Client: The target is ribosomal RNA large subunit methyltransferase H from Alcanivorax borkumensis.

Target sequence: MHLVLLAIGTRMPAWVTEGFNEYQKRMPPDMRLTLEEIPMPKRGKGDAGSQIRAEADALRKRLETIVKKSPGAKTVALEVNGRALDTHALSRKLGELKDVGQDLVLLVGGPDGLCPELSASAHERWSLSNLTLPHPLVRVLLAEQLYRGWTLLTGHPYHR

Starting minibinder: GMLEKMKKIAEIFKRQGQDENAAVLAALAERYEKGNKEQQEKYAPITYFAARQDPEAKKVYNQ

Structure prediction before any mutation:
């Protein structure tokens, strides 16, 4: 199975990129983690709604391409108000997806979050924290949580 | 503890002119301070990656 993080934002600080790569390289071949970054659209003055909609259009276009390659993929929106998953719940979810060979696409919005219409169109909405995190950190936290979930699933030792 | 380490590392980054990294660390420290134990455990590993980018920050992290 394949875990795809489809995320708004490019040109992250080097240590953020290195943090993500550390967990990505630890993921097994049968549960690969891939980051697909989408550049933030240029922001018009004072119109966050227009920015969020432009981000959603870009996310949808890329998501359509991913789903064409994996028609049975589960699409999940990451939101603060989504279903709260602790590490054990995430681990069980990963095990279920792996057992049926279903790929996972995780949608990660920009600084202002995901477009509500895009979020509502996802199969599920998950929350890994009920606190809003600084935008660059979301992908690193998510990669760490996915790796930790895999270590619980398989009994593999977790190292920092 | 970890909160003090995060704050010290943010100040190191600010002195070096790494304003964005300093701001990210300061925001993380704020979330850490307000978070429960589970949230704090999630935030702590992120500090390691930030700290290892700079020798002075790495020393603070390892204290």
């Amino acid at each position: 199975m394949h875990l795809v993080l489809l995320a708004i934002g490019t040109r992250m600080p080097a240590w953020v990129t290195e943090g993500f790569n550390e967990y990505q390289k630890r993921m097994p071949p049968d549960m690969r983690l891939t980051l697909e970054e989408i550049p933030m659209p240029k922001r018009g003055k004072g119109d966050a709604g227009s920015q969020i909609r432009a981000e959603a259009d870009a996310l949808r276009k890329r998501l359509e391409t991913i789903v064409k390659k994996s028609p049975g993929a589960k699409t999940v929106a990451l939101e603060v108000n989504g279903r709260a998953l602790d590490t054990h719940a995430l681990s069980r979810k990963l095990g279920e997806l792996k057992d049926v060979g279903q790929d996972l696409v995780l949608l990660v919005g920009g600084p202002d979050g995901l477009c509500p219409e895009l979020s509502a169109s996802a199969h599920e909405r998950w929350s890994l924290s009920n606190l809003t995190l600084p935008h660059p950190l979301v992908r690193v936290l998510l990669a760490e949580q996915l790796y930790r979930g895999w270590t619980l699933l398989t009994g593999h030792p977790y190292h920092r | 503890g970890m909160l003090e380490k995060m704050k010290k590392i943010a100040e190191i980054f600010k002195r070096q002119g790494q304003d964005e990294n300093a701001a990210v660390l300061a925001a993380l420290a704020e979330r850490y301070e307000k978070g429960n134990k589970e949230q704090q455990e999630k935030y702590a590993p992120i500090t390691y990656f930030a700290a290892r980018q700079d020798p002075e920050a790495k020393k603070v992290y390892n204290q």

Consultant: Every structure and every effect on binding here comes from computation, not experiment.

Client: What do the binder mutations A27I, Y43Q and F49R do?

Consultant: Predicted binding is weaker. Originally, A27 rests on target P134, Y43 hydrogen-bonds to target S129, and F49 covers target G19, E22 and Y23. Losing two aromatic rings may hurt, but the mutant cannot be placed reliably, so its contacts are unknown.

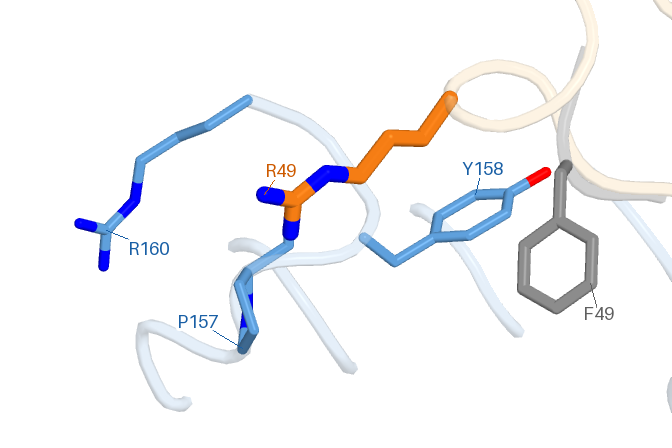
F49R, with the old binder overlaid on the new pose, shows the old side chain in gray, the new in orange, and target P157, Y158 and R160 in blue. Here and below, any dashes link polar atoms that lie close in one sampled model; the text follows the consensus of the predictions, so the two can differ.

Client: What about L25I with A50M?

Consultant: Predicted binding is essentially unchanged from the start. M50 lies against target W15 as alanine did, while I25 loses leucine's contact with that ring, suggesting that contact is dispensable.

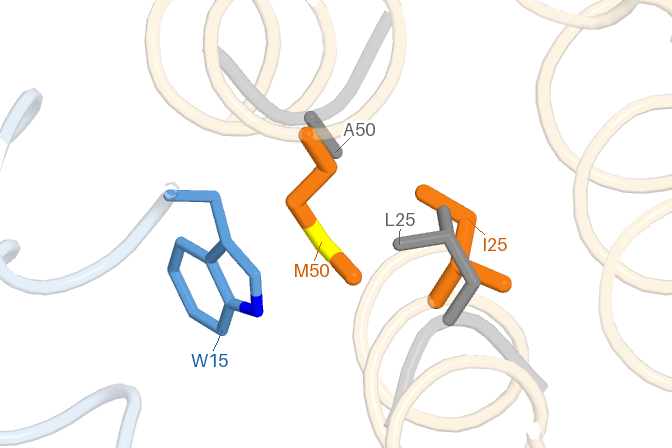
A50M and L25I are shown with target W15.

Client: And K42R, F49I and Q53R?

Consultant: This design scores about level with the start. R42 keeps lysine's hydrogen bond to the target's L128 backbone and adds others to L85 and Q145. I49 still covers target G19 and Y23, and R53 trades target W15 for a salt bridge with E18. The added polar contacts bring no evident net gain.

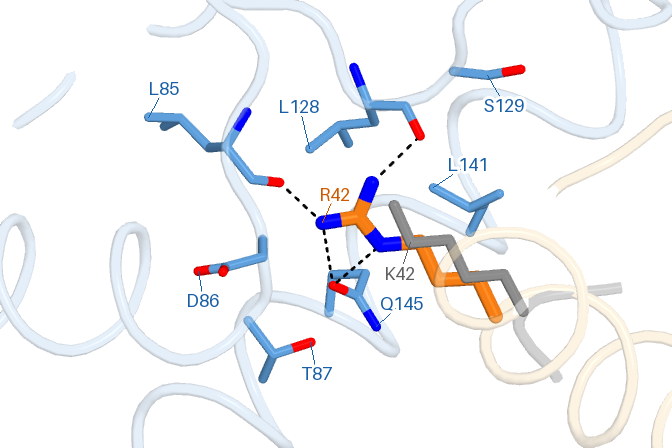
K42R is shown with target L85, L128, L141 and Q145.

Client: How does E38Y with F49H fare?

Consultant: The predicted effect is neutral. E38 only grazes target D86, and Y38 finds no lasting partner. H49 keeps phenylalanine's contacts and adds a hydrogen bond to target Y23, so another flat ring seems acceptable there.

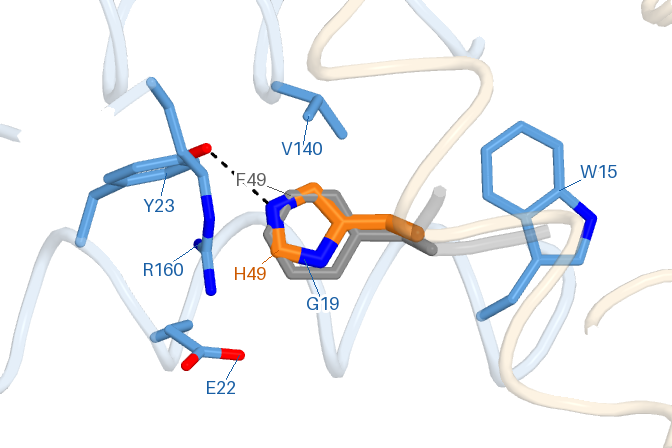
F49H appears with target G19, E22 and Y23.

Client: What happens with N21L and Q39Y?

Consultant: Predicted binding stays about the same. L21 replaces a hydrogen bond to target W15 with packing. Y39 likewise gives up a hydrogen bond to target N130 and lies along L128, S129 and N130. These exchanges may roughly balance.

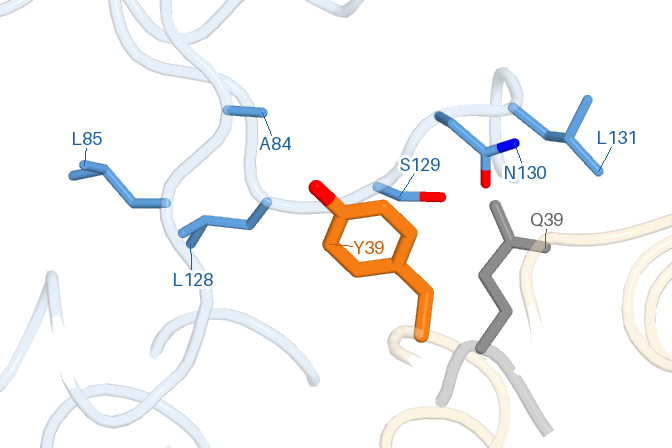
Q39Y appears with target L128, S129, N130 and L131.

Client: And G35W with Q53N?

Consultant: The predicted effect is strongly negative, so the start remains the current lead. There, loop residue G35 just brushes target L131, and Q53 leans on target W15. The mutant has no trustworthy pose. Tryptophan might strain the loop, or the shorter asparagine might miss W15, but neither is tested alone.

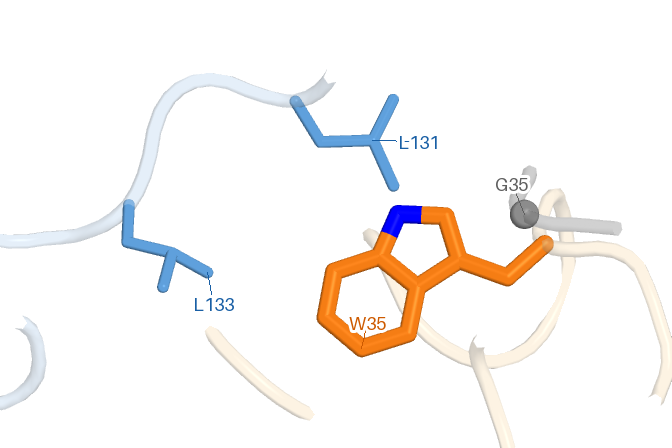
G35W is drawn with target L131 and L133.

Client: What about R31L with A50M?

Consultant: This design is predicted to bind far more tightly and becomes the current lead. R31 touched target L131 and hydrogen-bonded to the T132 backbone, whereas L31 nestles against both L131 and L133. A nonpolar side chain plausibly suits these target leucines better than a charged one. Position 50 keeps its contact with target W15. Since A50M made little difference alongside L25I, R31L is the likelier cause, though it is not isolated.

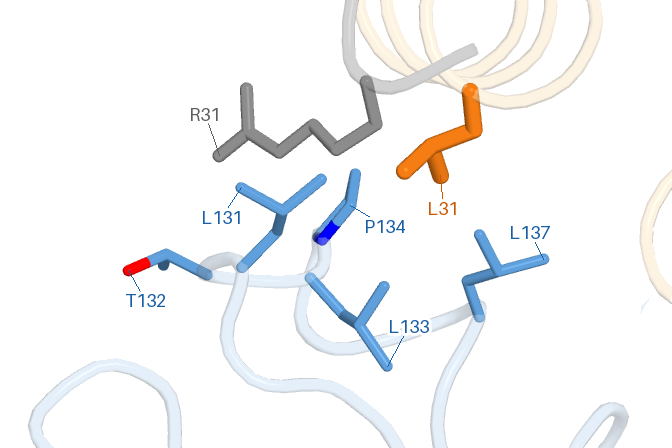
R31L is drawn with target L131, T132 and L133.

Client: On that background, what do K42N and F49S do?

Consultant: Predicted binding is greatly reduced. In the current lead, K42 touches target E144 and hydrogen-bonds to Q145, close to the similarly charged R148. N42 hydrogen-bonds to that arginine, which looks reasonable. S49, however, hardly reaches the target, giving up phenylalanine's packing on G19, E22 and Y23. That may be the main cost, although the binder's R52 and Q53 also lose their links to target E18.

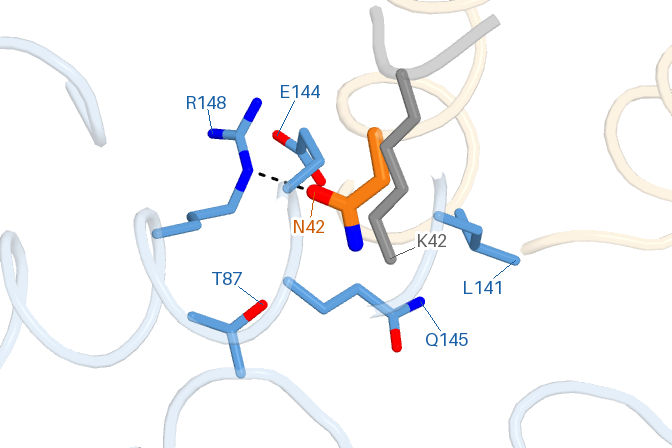
K42N is shown with target E144, Q145 and R148.

Client: And E38S with K42H?

Consultant: It scores below the current lead. S38 loses glutamate's hydrogen bond to target T87 and its contact with R148. H42 hydrogen-bonds to target T87, E144 and R148, where lysine bonded to Q145. Removing an acid near the target arginine may hurt, but the contacts don't settle the cause.

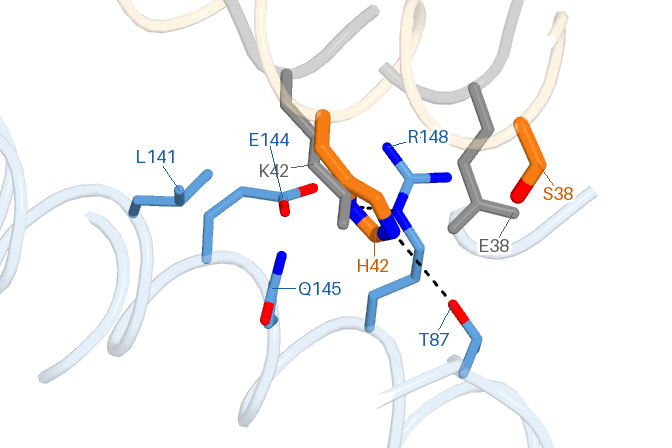
K42H and E38S appear with target T87, E144, Q145 and R148.

Client: How about L28Y and L31W?

Consultant: Predicted binding is much weaker. Y28 still meets target L137, while W31 keeps target L131 but exchanges L133 for S129 and L141. Along the same binder helix, N21 and V24 lose target W15, and A27 loses target P134. The bulkier rings may be levering this helix out of place.

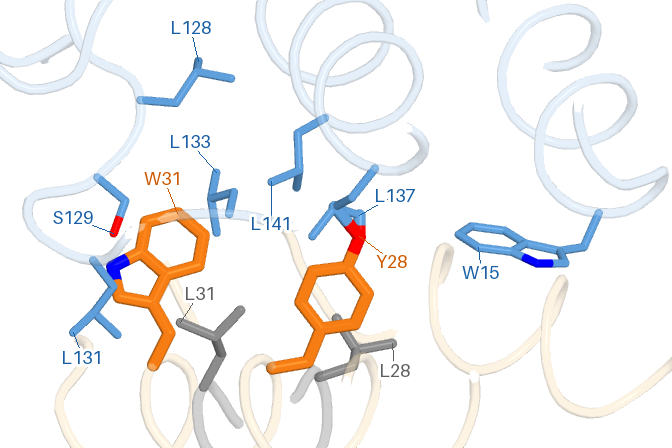
L31W and L28Y appear with target S129, L131, L133, L137 and L141.

Client: What does K42Q do together with the reversal M50A?

Consultant: Predicted binding is about unchanged, and the current lead stays. Q42 hydrogen-bonds to target E144 and the L141 backbone instead of Q145, and A50 touches target W15 as methionine did. This supports the inference that L31 matters more than M50.

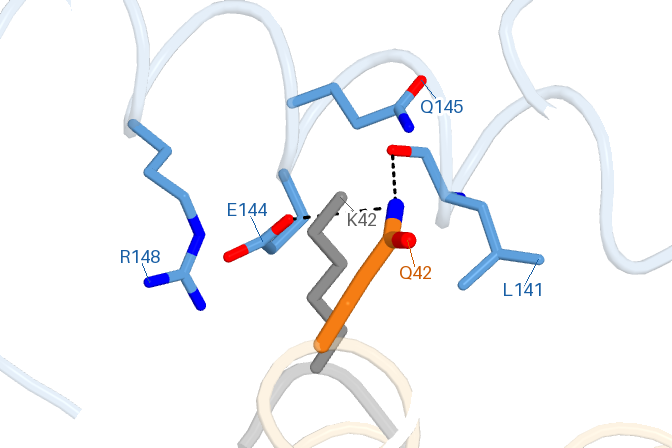
K42Q is drawn with target L141, E144, Q145 and R148.

Client: And E41W, K42N and M50W?

Consultant: This design scores far below the current lead. It removes E41's salt bridges to target R148 and R160, replaces the lysine bonded to target Q145, and puts a large ring where M50 meets target W15. Lost charge pairing or crowding could be responsible, but no dependable pose shows which.

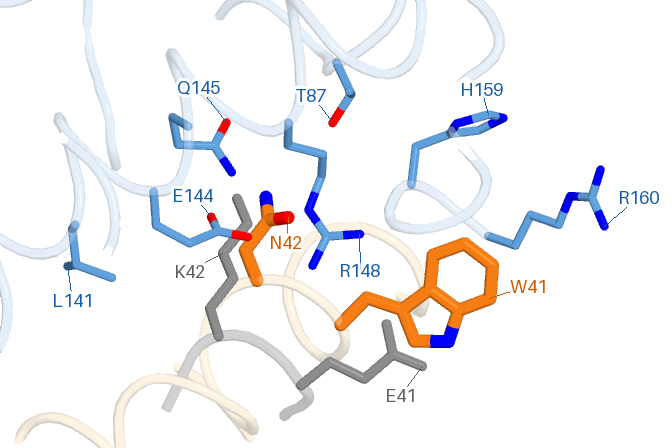
K42N and E41W are drawn with target E144, Q145, R148 and R160.

Client: What about L25M with K42S?

Consultant: The predicted effect is positive, and both mutations join the current lead. Position 25 has no persistent target contact before or after. S42 hydrogen-bonds to target E144, Q145 and R148, without lysine's positive charge beside that arginine. Serine's compact hydroxyl may fit this polar cluster well. Charge relief alone is no sure explanation, since designs carrying asparagine, histidine or glutamine here, each with other mutations, show no gain.

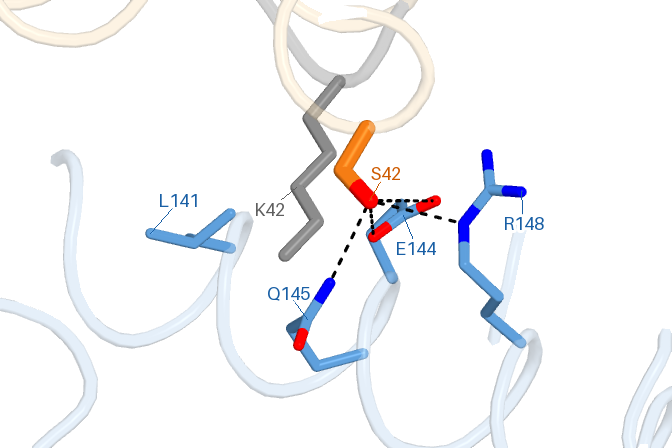
K42S is shown with target L141, E144, Q145 and R148.

Client: And F13Y, K14E and Q53H?

Consultant: Predicted binding is improved, and all three are kept. H53 retains glutamine's packing against target W15 and adds a hydrogen bond to target E18, a natural pairing for a polar ring. Positions 13 and 14, in the binder's first helix, make no stable target contact in either form, though they could contribute indirectly. Elsewhere, E20 gains contact with target P136, and V24 with target L137.

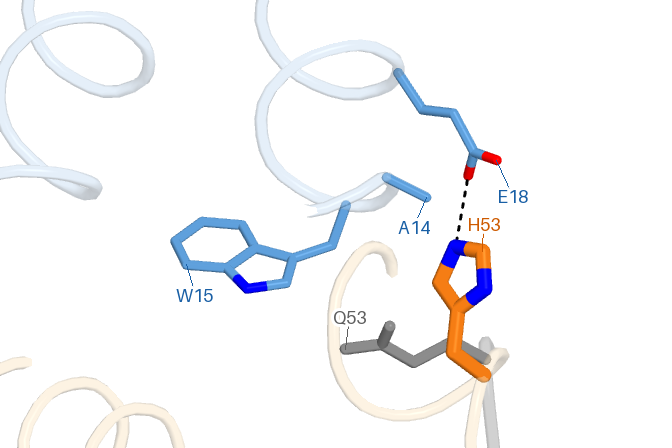
Q53H is shown with target A14, W15 and E18.

Client: Which design is best overall?

Consultant: The one carrying F13Y, K14E, L25M, R31L, K42S, A50M and Q53H, which is predicted to bind far more tightly than the start.

Final sequence: GMLEKMKKIAEIYERQGQDENAAVMAALAELYEKGNKEQQESYAPITYFMARHDPEAKKVYNQ

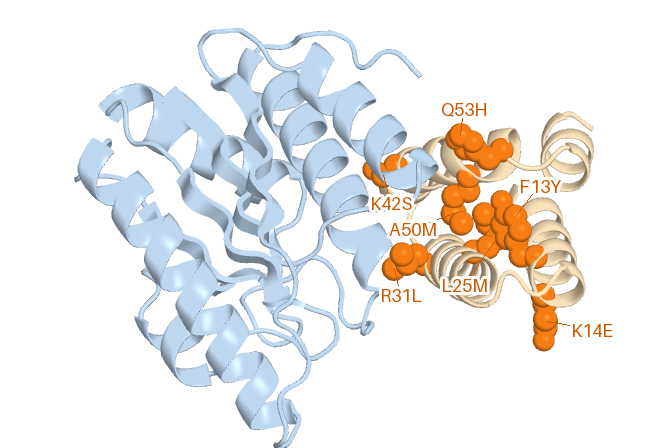
The whole final complex shows the target in pale blue and the binder in pale orange, with side chains that differ from the start as orange spheres.

Client: So what does this target want from a binder?

Consultant: The predictions favor a nonpolar center of modestly sized side chains: L31 against target L131 and L133, with V24, L28 and I46 around target L137. Target W15 is met by the binder's N21, V24, M50 and H53, the last also bonding to target E18. Position 49 seems to need enough bulk to cover target G19 and Y23, which phenylalanine, histidine and isoleucine all supply.

At the polar edge, the predictions favor serine at 42, facing target E144, Q145 and R148, and glutamates at 38 and 41 near that arginine. They discourage large rings at 28 and 31 together, tryptophan at 35, 41 or 50, and serine or arginine at 49. Each of these comes from combined mutations, so the case for or against any single residue remains an inference.